Substitutions in a Nanobody Designed Against Peribacillus Acylphosphatase

The target was an acylphosphatase from Peribacillus: MIKRYIITITGSVQGVGYRSFTASAAVELGIRGNVHNNIDGSVQVIIETEETTYQSLLTKLMKGPPFSKVDKLDCRVEEASGEFHYILTRTP

The starting binder was a 119-residue nanobody (VHH): QVKLQESGGGLVQPGGSLRLSCASSVPFSRIPISGWYRQAPGKQRELVAGIARDGRTYYADSVKGRFTISRDDAKNTVFLQMNSLTTEDTAVYYCNALVDLGLYTRLYWGQGTQVTVSS

Predicted starting complex, target first:
Amino acid sequence: MIKRYIITITGSVQGVGYRSFTASAAVELGIRGNVHNNIDGSVQVIIETEETTYQSLLTKLMKGPPFSKVDKLDCRVEEASGEFHYILTRTP
Amino acid sequence: QVKLQESGGGLVQPGGSLRLSCASSVPFSRIPISGWYRQAPGKQRELVAGIARDGRTYYADSVKGRFTISRDDAKNTVFLQMNSLTTEDTAVYYCNALVDLGLYTRLYWGQGTQVTVSS
Repeated sequence: MIKRYIITITGSVQGVGYRSFTASAAVELGIRGNVHNNIDGSVQVIIETEETTYQSLLTKLMKGPPFSKVDKLDCRVEEASGEFHYILTRTP
Repeated sequence: QVKLQESGGGLVQPGGSLRLSCASSVPFSRIPISGWYRQAPGKQRELVAGIARDGRTYYADSVKGRFTISRDDAKNTVFLQMNSLTTEDTAVYYCNALVDLGLYTRLYWGQGTQVTVSS
């Protein structure tokens, strides 16, 4: 069953290639969604996928790229909207 | 409420071994991923090892071949076996876990256990 996952990652996660890392992981896993930098310094990842695929992405996000540091990770689960038609894209 | 408790730290000589434990107050069926991090004085916290519920593991390059992470779901505990220790392994070791709480998933940290490698 496809669900919507809204993930907020806080720490040393902007300016270290975190969005590119996330996009590469999503391509590998076939995950539709979006990743962007929030003004408060956090990174937000919004995806629609199956639970097992979501858990695989979480494993990669907790590791992150070199020089990143994950201090907090929060995820909210919602019903999927079907709005994402492409593999995860970065926005500025 | 979620609680993670580390144990097994202490003083050990170079070349020695220690086994760290991290007990969880919640069942491991609710923990898709957990791991060990460390922070040496004056340095930033760094990843040591991680383990997923499906058994997949990952390690920092500096500890590969010397450290082994494992989990025992019946005991709600994750372990870090540390062999061939050097003074550069001296740090406070923290466990963490992503915990599924139903409506949300959140990262939790333990309080830390000191490991000191010194002759």

Residues are numbered sequentially along each chain, not by an antibody scheme. All structures and outcomes here were computed from models of the interface, and none was measured.

The nanobody sat across a target helix and the neighbouring strand. Its CDR3 ran along the strand, where L103, T105 and L107 formed backbone hydrogen bonds with target V77, C75 and L73. Binder R106 made a salt bridge with target D74, and framework R45 made one with target D71. CDR1 and CDR2 faced the helix around target Q55, T59 and K63. Each trial was compared with the parent sequence, meaning the best design up to that point.

Trial 1. R53T replaced a CDR2 arginine that hydrogen-bonded to target Q55. Basically, the substitution pushed predicted binding downward, and it was dropped. The variant could not be placed reliably on the target, so its contacts were unknown. Threonine may have been too short to preserve the link to the helix.

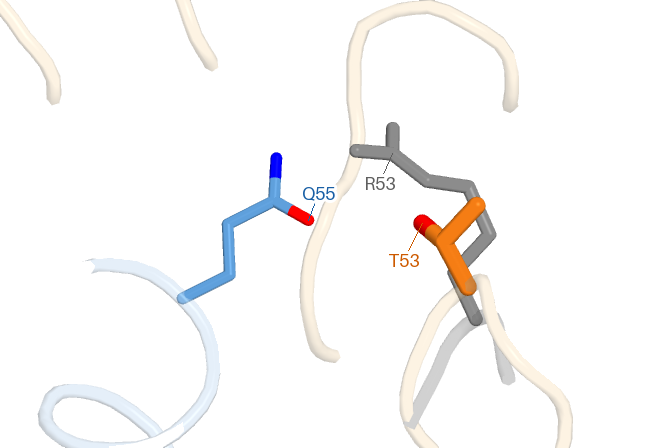
R53T is shown near target Q55, with the old side chain gray, the new one orange and target residues blue. Each close-up shows one of several predicted models, with close polar atoms joined by dashes; some don't hold up in repeat predictions, and the text doesn't count them.

Trial 2. Y104I/R106D changed CDR3, where Y104 grazed target C75 and R76, and R106 formed its salt bridge with target D74. Once these were made, the modelled interaction was severely undermined, and the parent sequence stayed. No dependable binding geometry emerged. An aspartate facing D74 would turn attraction into repulsion, a plausible cause, although Y104I may have contributed.

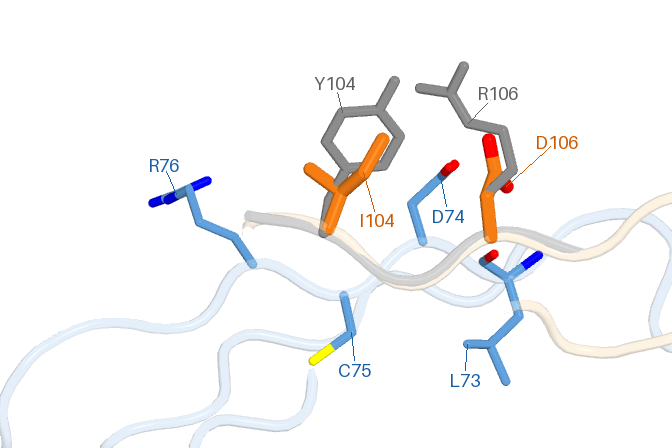
Y104I/R106D is overlaid on the earlier design's pose beside target L73, D74, C75 and R76.

Trial 3. I33L/Y104L altered CDR1's I33, which rested against target T59, and the lightly engaged Y104. With both in place, predicted affinity climbed steeply, and this became the parent sequence. L33 reached target M62 as well as T59, while L104 lay against target D74. Binder R45 gained contacts with target K69 and the V70 backbone, and binder D100 no longer sat near the like-charged target E51. Better packing and less repulsion probably helped, but neither substitution could be credited alone.

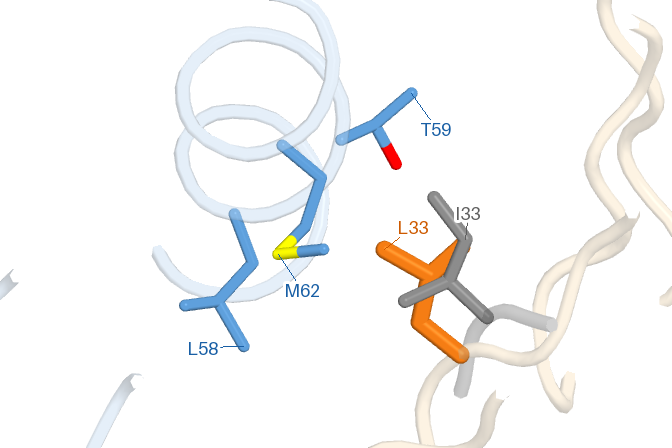
I33L is shown with target L58, T59 and M62.

Trial 4. P32V/Y58N replaced CDR1's P32, by now only brushing target Q55, and CDR2's Y58, which leaned on target T59. Following these substitutions, the binder was predicted to bind more strongly, and both were carried forward. V32 settled against Q55, whereas N58 had no steady contact in this model. Valine's branched side chain may have fitted the helix surface better, though the two effects were not separated.

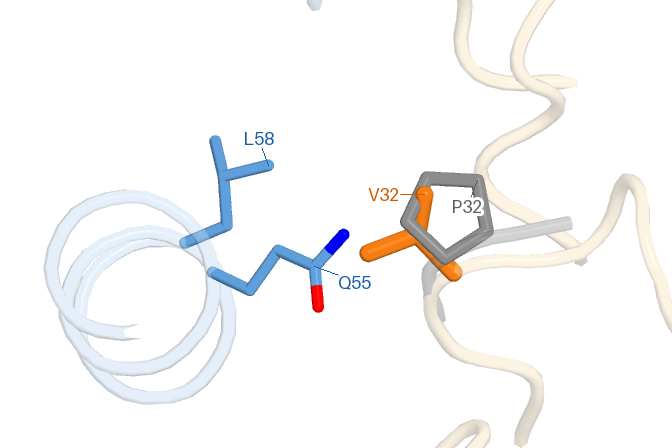
P32V is shown with target Q55 and L58.

Trial 5. L103T/T105I changed CDR3 residues whose backbones bonded to target V77 and C75, respectively. Basically, the pair pushed computed binding nowhere, and it was not kept. Both backbone bonds survived, and I105 added contact with target Y54, C75 and V77. Elsewhere, binder R53 gained a salt bridge to target E51, while binder R106 lost its packing against target D74. The gains and the loss may have offset each other.

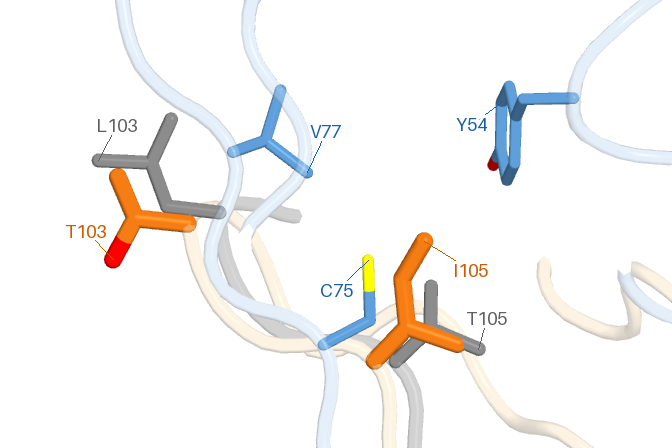
L103T/T105I is shown with target Y54, C75 and V77.

Trial 6. L101R/L104Y involved CDR3's L101, which had no steady target contact, and L104, which in this comparison only skimmed target D74, C75 and R76. Once the pair was introduced, the predicted interaction was undermined, so the parent sequence stood. R101 found no partner, and Y104 merely grazed C75 and R76. Binder T105 gained a hydrogen bond to target Y54, but framework Y37 lost its bond to the target M62 backbone. Together with trial 3, this suggested that leucine suited position 104 better than tyrosine, although R101 could also have been responsible.

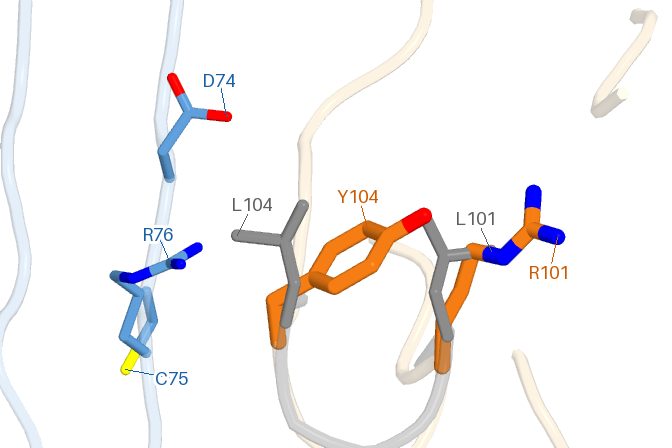
L101R/L104Y is shown with target D74, C75 and R76.

Trial 7. R53V/L103Y replaced R53, here only lightly touching target E51 and Q55, and L103, with its backbone bond to target V77. Predicted affinity was roughly preserved, and neither substitution was kept. V53 brushed Q55, and Y103 retained the backbone bond. The arginine was probably dispensable here because it was so loosely engaged, unlike in trial 1.

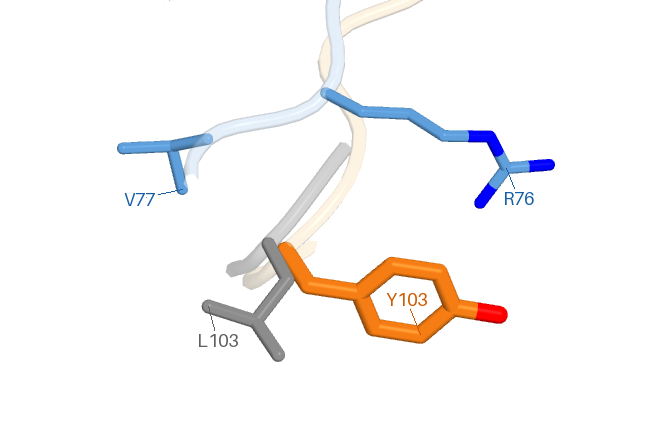
L103Y is shown with target R76 and V77.

Trial 8. T105Q changed a CDR3 threonine that held target C75 through the backbone. Following this single substitution, the binder was expected to bind more strongly, and it became the parent sequence. Q105 kept that bond, lay against target Y54 and V77, and hydrogen-bonded to Y54. Binder L33 shifted from target T59 to L58, and binder R53 formed a salt bridge with target E51, while binder Y37 and L98 lost contacts with target M62. Isoleucine had reached the same area in trial 5 without a net gain, so glutamine's length and polar tip likely made the difference.

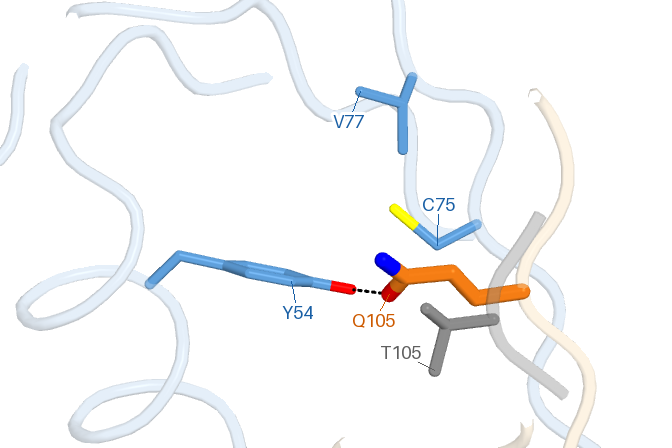
T105Q is shown with target Y54, C75 and V77.

Trial 9. D54N/Q105P altered CDR2's D54, in slight contact with target Q55, and Q105, which engaged target Y54, C75 and V77. Basically, the pair pushed predicted binding far downward and was discarded. The model gave no trustworthy placement. Proline lacks a backbone amide hydrogen and fits poorly in strands, so it probably disrupted the pairing with C75, although D54N was not tested separately.

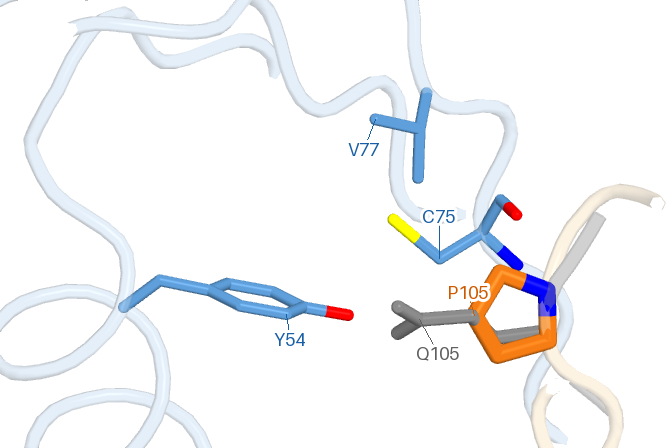
Q105P is overlaid on the earlier design's pose beside target Y54, C75 and V77.

Trial 10. L98M/L104M replaced CDR3 leucines, L98 nestled against target L58 and L73, and L104 against target D74. Once both were made, the computed interaction was weakened, and the leucines were retained. M98 kept the same partners, but M104 only grazed target C75. Binder R45 lost its contacts with target K69 and V70, though binder R56 gained a hydrogen bond to target Q55. Flexible methionines may have seated the loop less firmly.

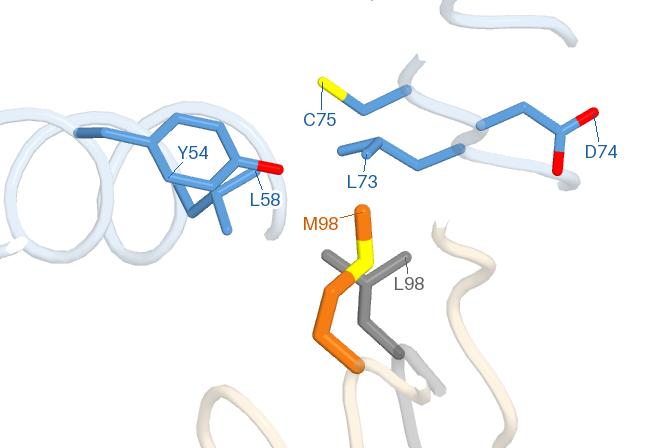
L98M is shown with target Y54, L58, L73, D74 and C75.

Trial 11. L103D put a negative charge at the CDR3 position whose backbone bonded to target V77. With this substitution, modelled affinity was essentially preserved, and the parent sequence stayed. D103 made the same bond, as threonine and tyrosine had. This position apparently worked through its main chain, whatever the size or charge of the side chains tried.

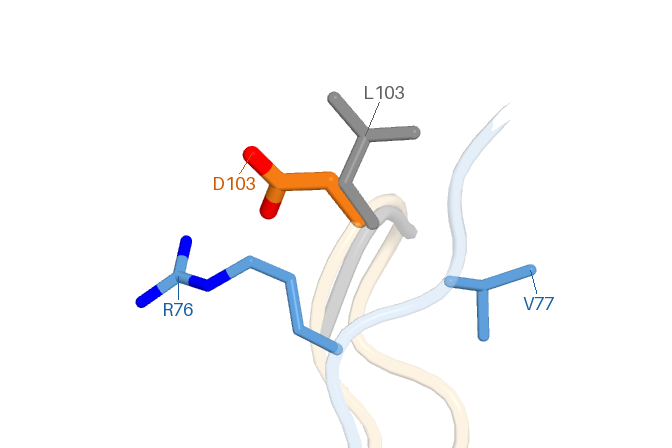
L103D is shown with target R76 and V77.

Trial 12. Q105L/L107N removed the glutamine bonded to target Y54 and a CDR3 leucine that lay against target M62, K72 and L73 while pairing with the L73 backbone. Following these substitutions, the binder was predicted to bind far more weakly, and they were dropped. Its position on the target was uncertain. Leucine could not supply glutamine's side-chain hydrogen bond, and asparagine would bring a polar group to a largely hydrophobic patch, so either might have been costly.

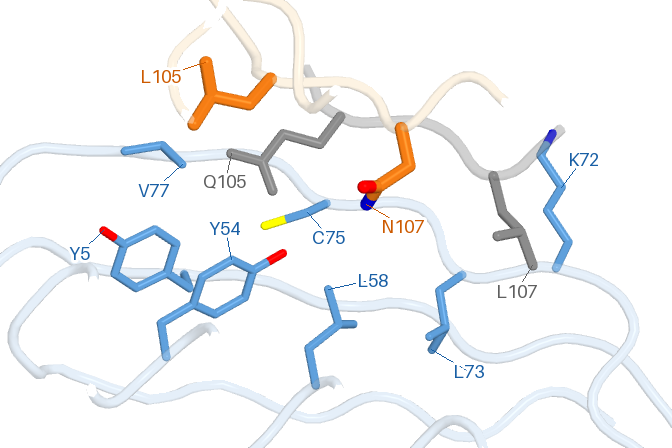
Q105L/L107N is overlaid on the earlier design's pose beside target Y5, Y54, L58, K72, L73, C75 and V77.

Trial 13. R53I/L107I replaced R53, now salt-bridged to target E51, and L107, which contacted target M62, K72 and L73. Basically, this pushed expected binding sharply downward, leaving the parent sequence in place. I53 made no steady contact, and I107 lost K72 while keeping M62 and L73. Framework contacts also shifted, with Q44 moving from target F67 to the K63 backbone and R45 leaving target K69. The lost salt bridge and the altered branching at 107 were both plausible causes.

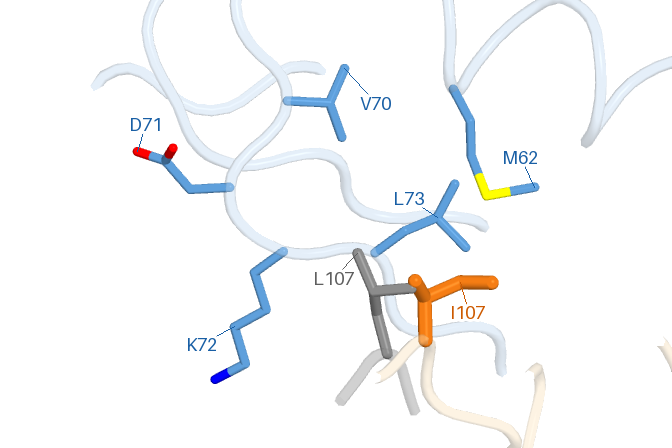
L107I is shown with target M62, V70, D71, K72 and L73.

Trial 14. R56K/N96E changed CDR2's R56, which hydrogen-bonded to target S56 and the T52 backbone, and CDR3's N96, which just reached target M62. Once these were made, the predicted interaction was badly undermined, and neither was kept. Neither new residue held a steady contact, and binder L47 and L107 lost target K63 and K72, respectively. Lysine kept the charge but lacked arginine's broad hydrogen-bonding group, which may have mattered. Glutamate may also have been unwelcome near the nonpolar M62.

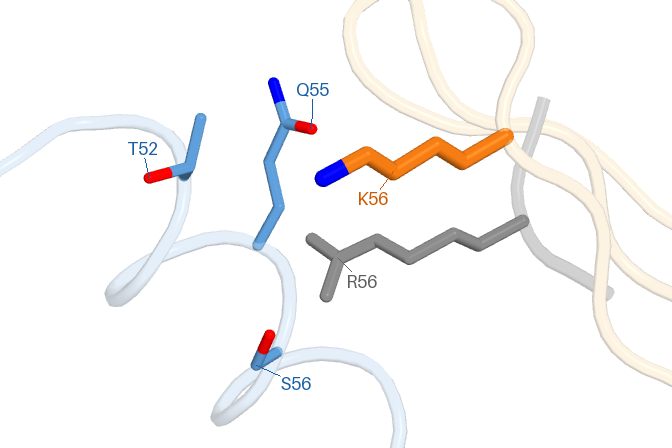
R56K is shown with target T52, Q55 and S56.

Trial 15. V32F/R53L replaced the valine resting against target Q55 and the arginine paired with target E51. With these substitutions, computed affinity fell steeply, and the parent sequence stood. F32 only skimmed E51 and Q55, and L53 hardly reached Q55. As in trial 13, a large drop accompanied loss of the salt bridge, although a poor fit of the bulky phenylalanine could also have explained it.

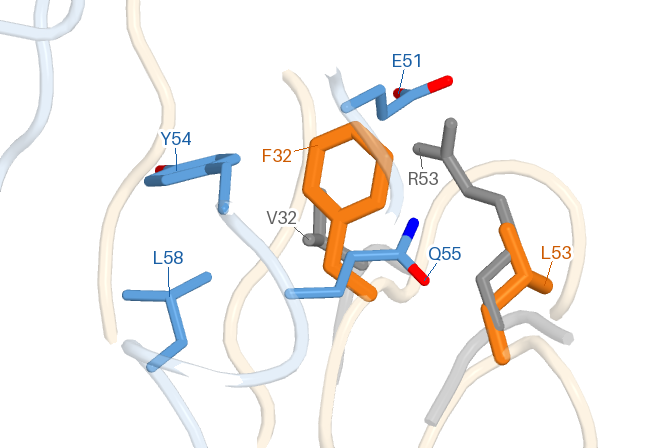
V32F/R53L is shown with target E51, Y54, Q55 and L58.

Trial 16. F28L changed a CDR1 residue with no steady target contact. Following this substitution, the binder was predicted to bind about as strongly as before, and it was not adopted. L28 likewise made no contact, so the position probably lay outside the interface.

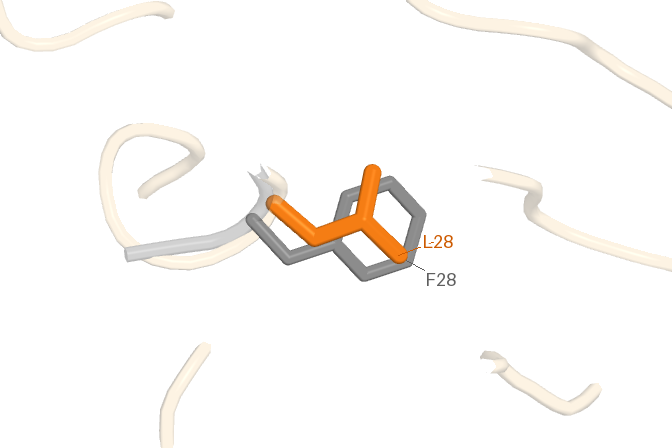
F28L is shown with no target residue close enough to be drawn.

Trial 17. D54Y/L98P altered binder D54, which brushed target Q55, and binder L98, which lay against target L58 and L73. Basically, the pair pushed predicted binding downward and was dropped. The new tyrosine met target T52, but P98 kept L58 and lost L73. The shorter proline probably covered the hydrophobic patch less well, though the tyrosine's effect was not isolated.

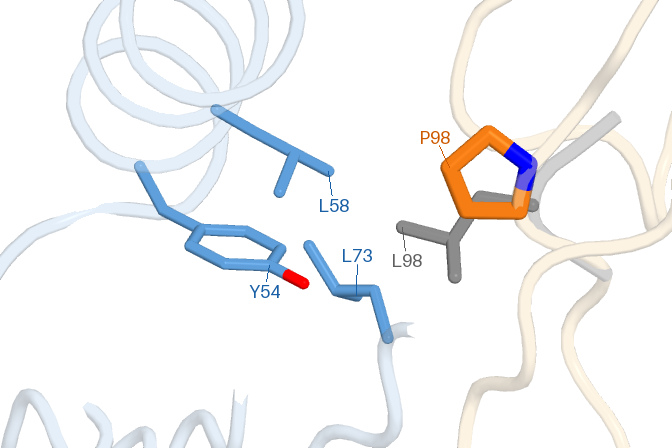
L98P is shown with target Y54, L58 and L73.

The best design overall came from trial 8 and carried P32V/I33L/Y58N/Y104L/T105Q. It was predicted to bind far better than the starting design, with a confidently modelled interface in which binder N58 now rested against target T59.

Its sequence was: QVKLQESGGGLVQPGGSLRLSCASSVPFSRIVLSGWYRQAPGKQRELVAGIARDGRTNYADSVKGRFTISRDDAKNTVFLQMNSLTTEDTAVYYCNALVDLGLLQRLYWGQGTQVTVSS

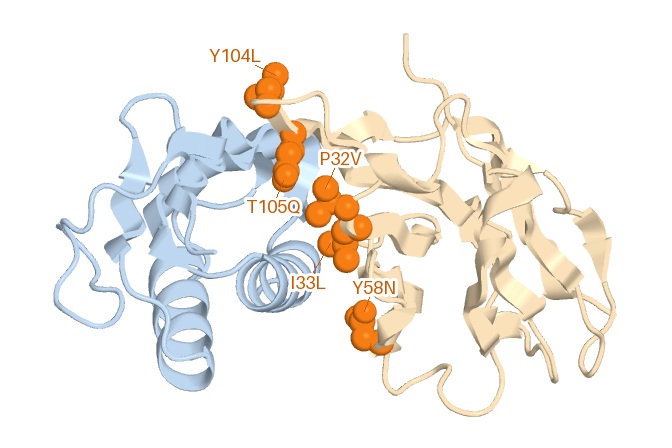
The final complex is shown with the target pale blue, the binder pale orange and the side chains that differ from the start as orange spheres.

For this target, the predictions favored a CDR3 paired with the strand through backbone bonds from binder positions 103, 105 and 107. Position 103 tolerated varied side chains, while 105 did best with glutamine, long and polar enough to bond to target Y54. Leucines at binder 33, 98 and 107 covered the hydrophobic patch of target L58, M62 and L73. Leucine at 104 and a compact valine at 32 were also favored, though each was tested only alongside another substitution.

Around this core, the models favored arginines: binder R45, R53 and R106 facing target D71, E51 and D74, and binder R56 bonding to target T52 and S56. On evidence mostly from paired substitutions, they argued against an acid opposite target D74, proline at binder 98 or 105, asparagine or isoleucine at 107, and shortening an arginine that was firmly engaged with the target.